# Reshaping a minibinder's interface with a MerR-type domain

The target is an HTH merR-type domain-containing protein from Alphaproteobacteria, possibly a single domain of it.

Target sequence: MARSRIIYTLKEVAEMIGENLELIEEVTANSDNISEGELLYVRDGSEYGTKGLTENGVDELQNLLADIRTWDGGIRQFLVDEQCDPDVVERVMADEMKRGL

Starting minibinder, 91 residues: SLNLPPEEREVLEKILHIIEIIRDAIRSLLEFLAKYGVPDAGGNIPGGYSPEEEAEILRVIAGYKSYIRFEVRKLIKNIRKLIELIRERLQ

The two are predicted to dock like this:
Amino acid sequence: MARSRIIYTLKEVAEMIGENLELIEEVTANSDNISEGELLYVRDGSEYGTKGLTENGVDELQNLLADIRTWDGGIRQFLVDEQCDPDVVERVMADEMKRGL
Amino acid sequence: SLNLPPEEREVLEKILHIIEIIRDAIRSLLEFLAKYGVPDAGGNIPGGYSPEEEAEILRVIAGYKSYIRFEVRKLIKNIRKLIELIRERLQ
Repeated sequence: MARSRIIYTLKEVAEMIGENLELIEEVTANSDNISEGELLYVRDGSEYGTKGLTENGVDELQNLLADIRTWDGGIRQFLVDEQCDPDVVERVMADEMKRGL
Repeated sequence: SLNLPPEEREVLEKILHIIEIIRDAIRSLLEFLAKYGVPDAGGNIPGGYSPEEEAEILRVIAGYKSYIRFEVRKLIKNIRKLIELIRERLQ
């Protein structure tokens, strides 16, 4: 039996770990990037539901983002490889540069 | 060319894309090794590098390995998914 889990919205995760929300949305858009059971949809009456992460999912996301930043081309190349909308890539990278200090 | 159901085709296209990513990453790693040298079993790199330069080279190599490992894991996951979809269809 799985124990009770706290589920965080992606908006809350972005605030908690200090990451760009669009970046988190693009990384989690491909569910292959996060372990099964750690990325979930909450039926909340909204048209599309609300995506969320478990505590383990948040830790996994943080570790993945740290790893991506060590990879050739970093965040930009990862988003390109994920076939992310170029406009989103540029917005994320602009925010990354502001935060790089 | 095979006429696959849409779901199987989608997973196959993902697999092919991941293979391209892995191939390109391996090519980049090999080019990096050709330029800077191949570490021996103890992690030492011939070529007269300072300790700081050697550490940087090893870090970049570790990054390529980490990336390739991540994408191989995704590849295996998608191959398993494709096999499962085919098995379900052929029941």

The site is acidic. Target Asp32, Asp67, Asp72, Asp81 and Glu82 accompany a hydrophobic patch formed by Leu64, Trp71 and Phe78. The binder faces it with helix 1 (positions 14, 17 and 21) and helix 2 (contacts from 63 to 78).

All structures and outcomes here are computed, and none comes from a laboratory measurement. Each candidate is made from and compared with the template, the best design so far, initially the starting sequence. Replacements are always in the binder.

## Proline 5 to threonine, asparagine 78 to glutamine

Pro5 lies in a loop without lasting target contact; Asn78 hydrogen-bonds to target Asp32. Once both are replaced, the predicted interaction is undermined. Gln78 keeps the bond, but binder Lys14 loses its salt bridge to Asp32, perhaps disturbed by the longer amide.

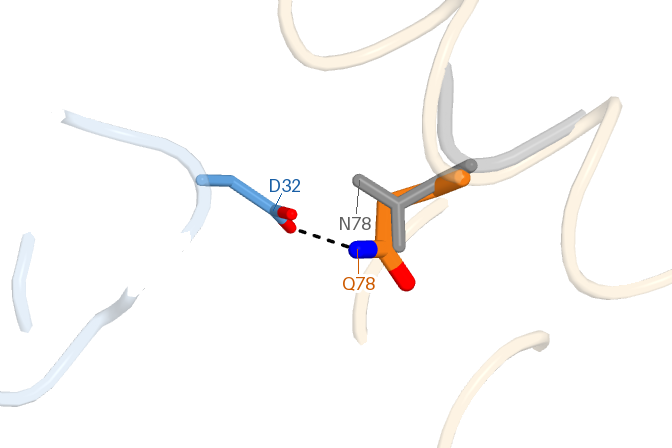
Asparagine 78 to glutamine beside target Asp32, with the old side chain gray, the new orange and the target blue. In every panel, a dashed line is a polar contact in that particular model; the text counts only contacts that most of the models share.

## Serine 66 to arginine, phenylalanine 70 to methionine

Ser66 touches and hydrogen-bonds to target Trp71; Phe70 nestles among target Asn33, Leu64, Trp71 and Phe78. In predicted binding, this is a large step backward. No reliable pose emerges, and the two effects cannot be separated.

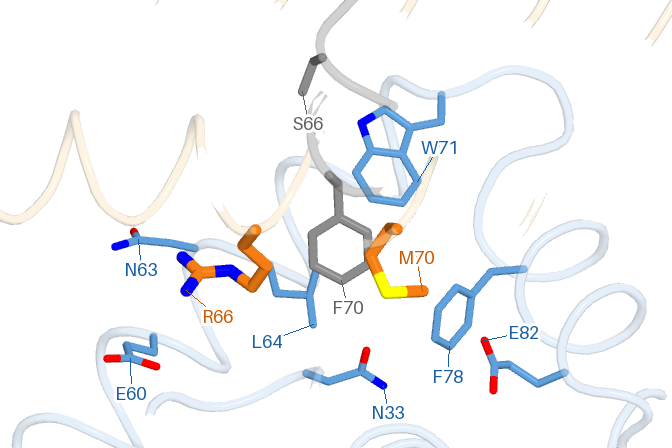
Serine 66 to arginine and phenylalanine 70 to methionine near target Leu64, Trp71 and Phe78.

## Serine 66 to asparagine, asparagine 78 to tyrosine

The original residues hydrogen-bond to target Trp71 and Asp32, respectively. By the model's reckoning, this candidate is a weaker binder. It sits differently, with Asn66 bonding to target Asp67 and Tyr78 finding no stable partner, so the original bonds may help position helix 2.

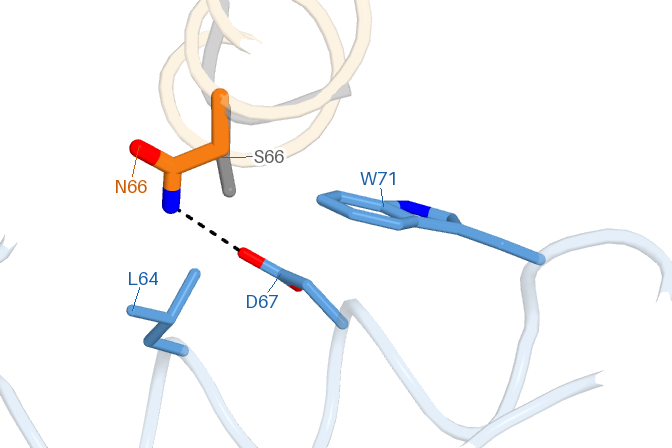
Serine 66 to asparagine near target Asp67 and Trp71, with the old binder overlaid on the new pose.

## Serine 66 to threonine, phenylalanine 70 to methionine

Ser66 and Phe70 both lean on target Trp71. Against the target, this candidate is predicted to perform far worse. Its placement is uncertain. Threonine keeps a hydroxyl, but its branching or the missing aromatic ring could spoil the fit.

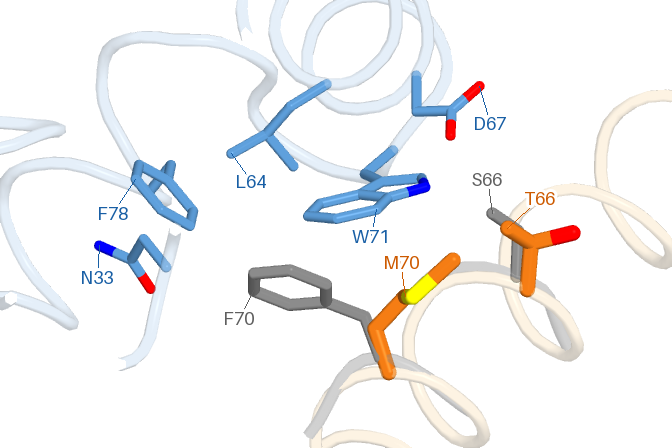
Serine 66 to threonine and phenylalanine 70 to methionine, overlaid on the template's pose near target Leu64, Trp71 and Phe78.

## Serine 66 to lysine, tyrosine 67 to leucine

Both original residues touch target Trp71, and Tyr67 hydrogen-bonds to target Asp81. With these replacements, the binder's hold is expected to loosen greatly. No convincing complex forms, possibly because leucine offers Asp81 nothing polar or lysine fits poorly at 66.

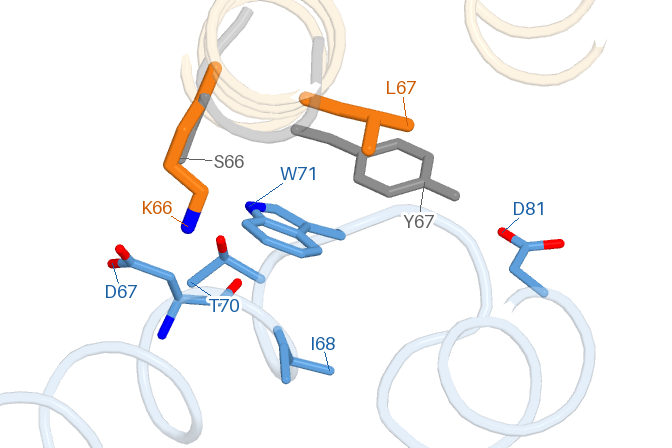
Serine 66 to lysine and tyrosine 67 to leucine, overlaid on the template's pose near target Trp71 and Asp81.

## Isoleucine 21 to glutamate, phenylalanine 70 to tryptophan

Ile21 rests against target Asp81, and Phe70 covers the hydrophobic patch. Per the model, the pair probably impairs recognition. Trp70 retains most of the packing, but Glu21 brings negative charge beside Asp81. Repulsion may explain why binder His17 loses its contacts there, though the larger ring could contribute.

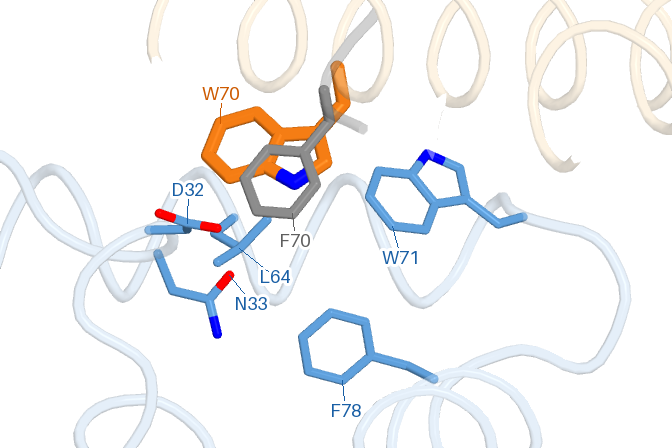
Phenylalanine 70 to tryptophan among target Asn33, Leu64, Trp71 and Phe78.

## Lysine 77 to tyrosine

Lys77 lies against target Asp32 and forms a salt bridge with it. Once tyrosine takes its place, the predicted interaction is severely undermined. The pose becomes unreliable, suggesting that a bulky neutral ring cannot substitute for this flexible cation.

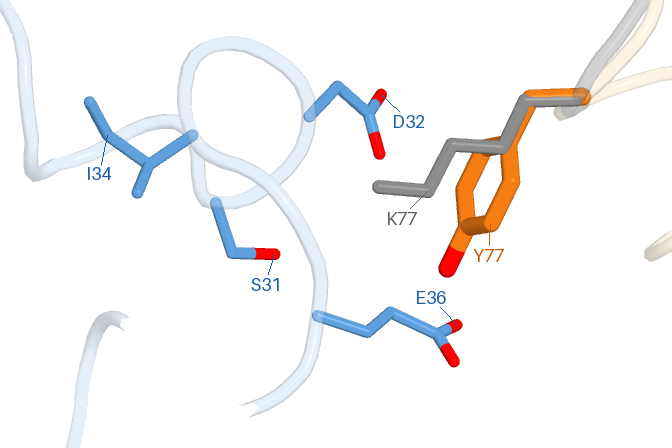
Lysine 77 to tyrosine, overlaid on the template's pose near target Asp32 and Ile34.

## Histidine 17 to phenylalanine

His17 hydrogen-bonds to the backbone of target Asp81 and touches target Gln83. In modelled binding, this is a step backward. Phe17 makes no persistent contact, and binder Ile21 leaves Asp81. Histidine's ring nitrogens probably help tether helix 1.

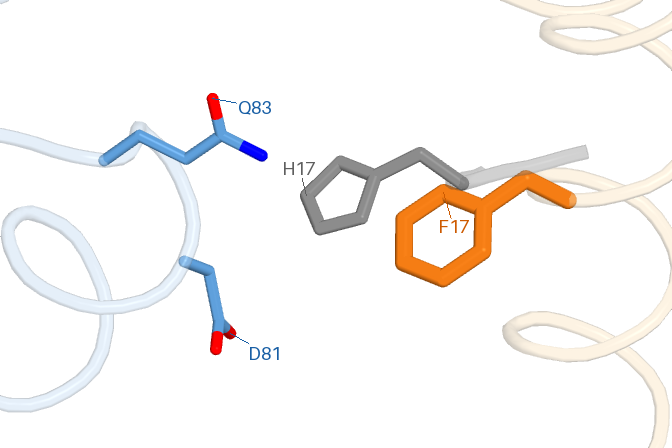
Histidine 17 to phenylalanine beside target Asp81 and Gln83.

## Lysine 14 to serine, histidine 17 to tyrosine

Lys14 pairs with target Asp32, while His17 reaches target Asp81 and Gln83. The model judges this candidate a much weaker binder. It cannot be placed with confidence, plausibly because helix 1 gives up its polar anchors.

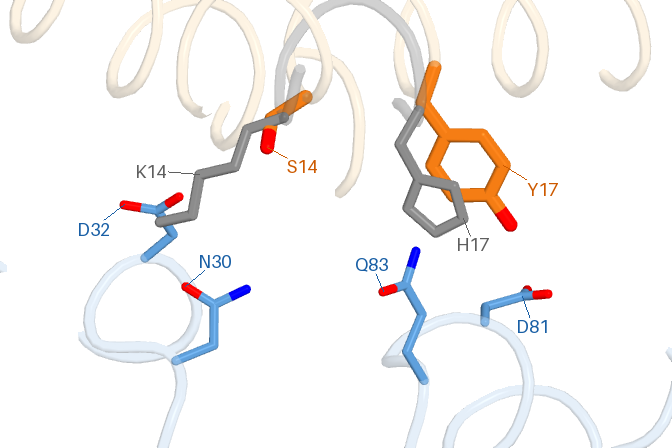
Lysine 14 to serine and histidine 17 to tyrosine near target Asp32, Asp81 and Gln83.

## Phenylalanine 70 to threonine

Phe70 spans target Asn33, Leu64, Trp71 and Phe78. The threonine candidate is predicted to fare far worse than the template. No dependable pose remains; a small polar side chain presumably leaves the hydrophobic patch uncovered.

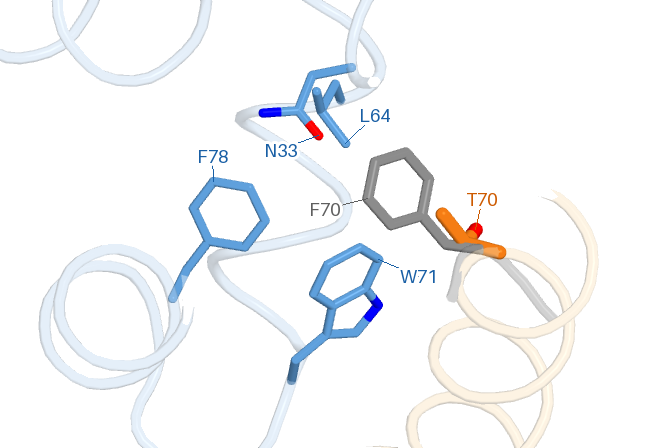
Phenylalanine 70 to threonine, overlaid on the template's pose near target Leu64, Trp71 and Phe78.

## Glycine 63 to phenylalanine, tyrosine 64 to histidine

Gly63 just grazes target Thr70 and Trp71, and Tyr64 rests on target Asp72. With both replaced, the modelled hold loosens sharply. The binding geometry is unresolved. There may be no room for a ring at 63, or histidine may pack less well than tyrosine.

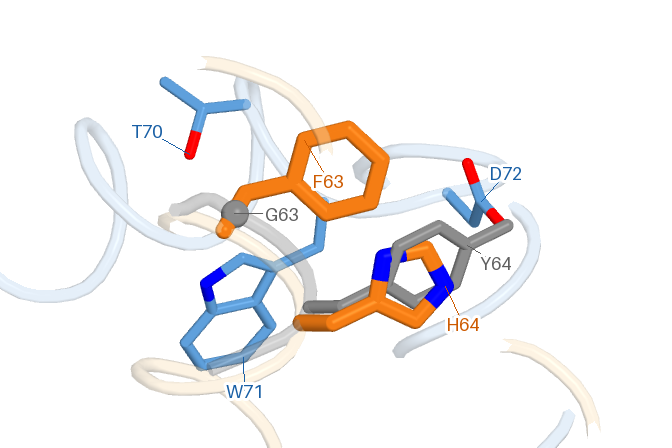
Glycine 63 to phenylalanine and tyrosine 64 to histidine near target Thr70, Trp71 and Asp72.

## Serine 66 to valine, lysine 77 to arginine

Ser66 bonds to target Trp71, and Lys77 pairs with target Asp32. Per the model, these replacements probably impair recognition severely. In a different pose, Val66 touches Trp71 without a hydrogen bond, and Arg77 engages target Glu82 and the Asp81 backbone. Keeping the charge at 77 apparently does not guarantee the original arrangement.

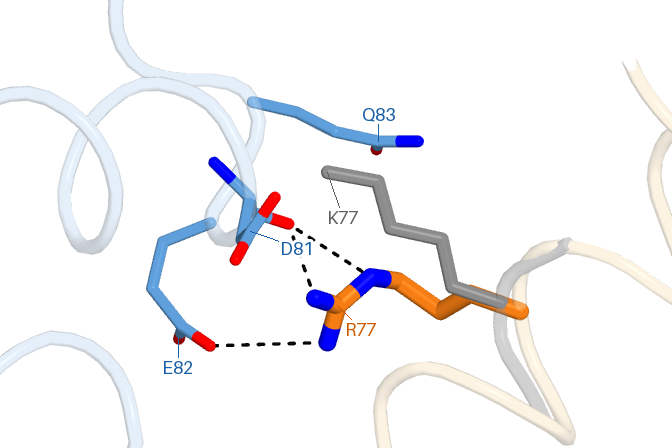
Lysine 77 to arginine near target Asp81 and Glu82, with the old binder overlaid on the new pose.

## Isoleucine 21 to valine, lysine 74 to threonine

Ile21 touches target Asp81; Lys74 lies along target Asp32, hydrogen-bonds to Asn33 and pairs with Glu82. Once both are shortened, the computed interaction is badly undermined. No clear pose appears. Losing lysine's reach and charge is a likely cause, though valine is not tested separately.

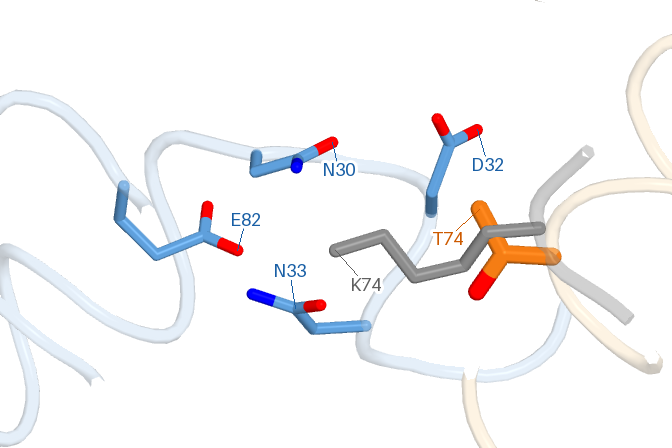
Lysine 74 to threonine among target Asp32, Asn33 and Glu82.

## Histidine 17 to leucine, glycine 63 to leucine

His17 holds the backbone of target Asp81, while Gly63 skims target Thr70 and Trp71. For predicted binding, this is a major setback. The model finds no settled placement, consistent with a lost hydrogen bond, crowding at 63, or both.

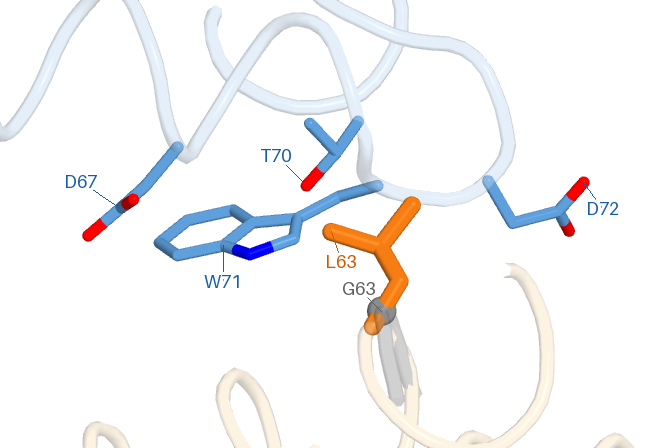
Glycine 63 to leucine, overlaid on the template's pose near target Thr70 and Trp71.

## Serine 66 to arginine, glutamate 71 to arginine

Ser66 bonds to target Trp71, and binder Glu71 sits near the like-charged target Glu82. By the model's reckoning, this candidate binds more weakly. Arg71 forms salt bridges with target Asp81 and Glu82, and Arg66 bonds to target Thr70. However, binder Lys14 and Phe70 lose target Asp32 and Asn33, respectively, which may outweigh those gains.

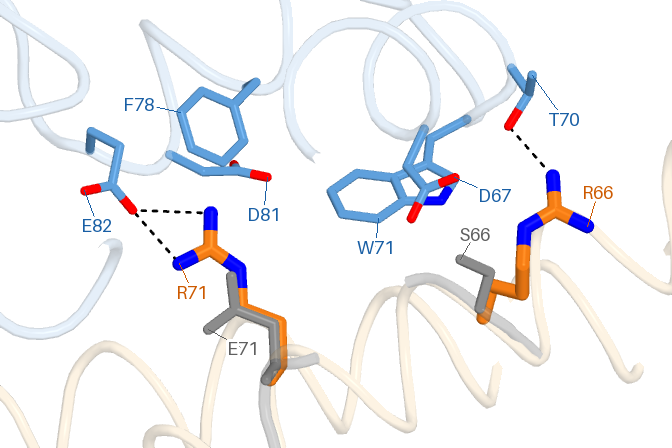
Serine 66 and glutamate 71 to arginine near target Thr70, Asp81 and Glu82.

## Isoleucine 45 to leucine, glutamate 71 to tyrosine

Ile45 occupies a loop with no regular target contact; Glu71 faces target Glu82. This candidate is predicted to perform better, and it becomes the template. Tyr71 hydrogen-bonds to Glu82, while binder Lys74 takes over the salt bridge to target Asp32 from Lys77. Exchanging repulsion for a hydrogen bond plausibly helps, although Leu45, still without a partner, could act indirectly.

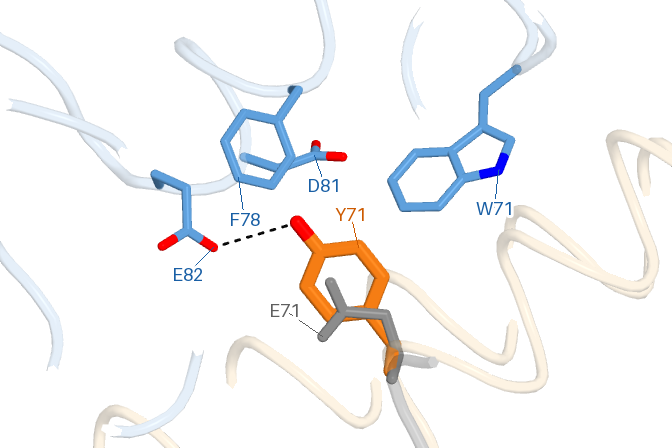
Glutamate 71 to tyrosine near target Trp71, Phe78, Asp81 and Glu82.

## Serine 66 to arginine, asparagine 78 to lysine

Ser66 and Asn78 hydrogen-bond to target Trp71 and Asp32, respectively. With both made cationic, the hold is expected to loosen greatly. Arg66 pairs with target Asp67 and Lys78 with Asp32, but binder Lys14 and Lys74 lose their Asp32 salt bridges. The added lysine may simply compete for an occupied carboxylate.

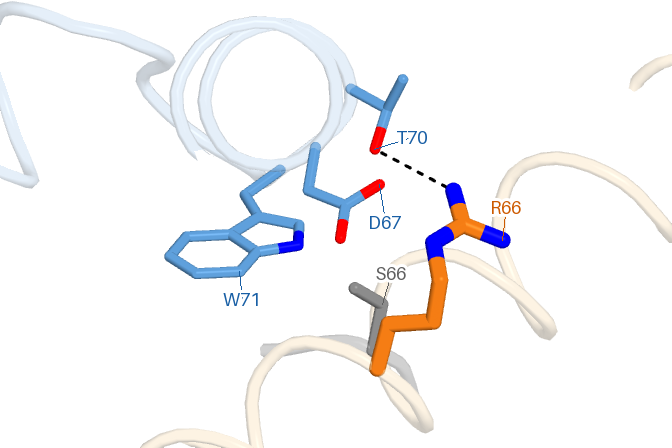
Serine 66 to arginine beside target Asp67, Thr70 and Trp71.

## Tyrosine 67 to lysine

Tyr67 leans on target Trp71 and hydrogen-bonds to target Asp81. Per the model, lysine probably enhances recognition, and it is carried forward. Lys67 still touches Trp71 and now forms a salt bridge with Asp81, so its aliphatic stem and charged tip appear to suit both neighbours. Binder Tyr71 also settles against Trp71, while Phe70 trades target Phe78 for Asn33.

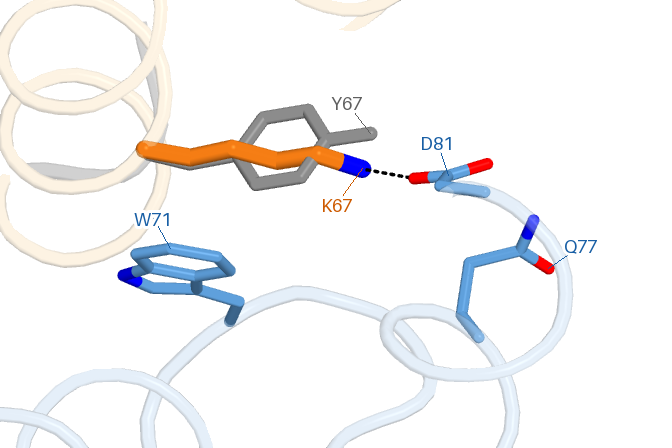
Tyrosine 67 to lysine beside target Trp71, Gln77 and Asp81.

## What this target wants

The best design combines isoleucine 45 to leucine, tyrosine 67 to lysine and glutamate 71 to tyrosine. It is predicted to bind far better than the start, with a confidently modelled interface.

Final sequence: SLNLPPEEREVLEKILHIIEIIRDAIRSLLEFLAKYGVPDAGGNLPGGYSPEEEAEILRVIAGYKSKIRFYVRKLIKNIRKLIELIRERLQ

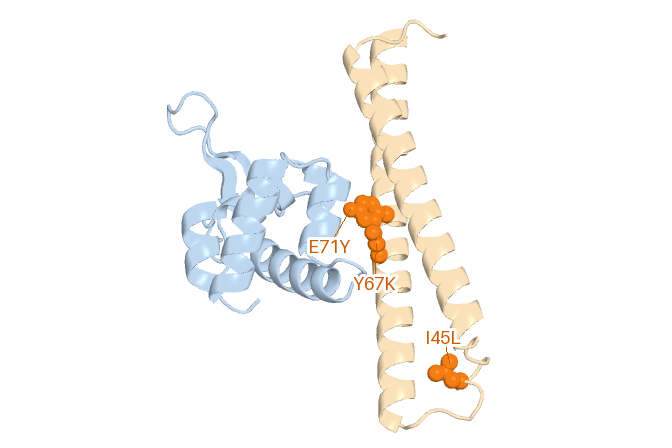
The final complex, with the target pale blue, the binder pale orange and side chains differing from the start as orange spheres.

The predictions favor phenylalanine at binder position 70, against target Leu64 and Trp71, surrounded by well-placed polar groups. These include lysine at 67 for target Asp81, lysines at 14, 74 and 77 around target Asp32, and histidine at 17 for the Asp81 backbone. Paired replacements give less certain support for a neutral hydrogen-bonding tyrosine at 71, small residues at 63 and 66, and keeping binder Ile21, Tyr64 and Asn78.

They disfavor acids facing target Asp81 or Glu82, losing the ring at 70, and stripping away the polar anchors. Positive charge is not enough by itself: despite the acidic site, candidates that add cations at 66 together with 71 or 78 gain salt bridges, lose established ones, and are predicted to bind worse.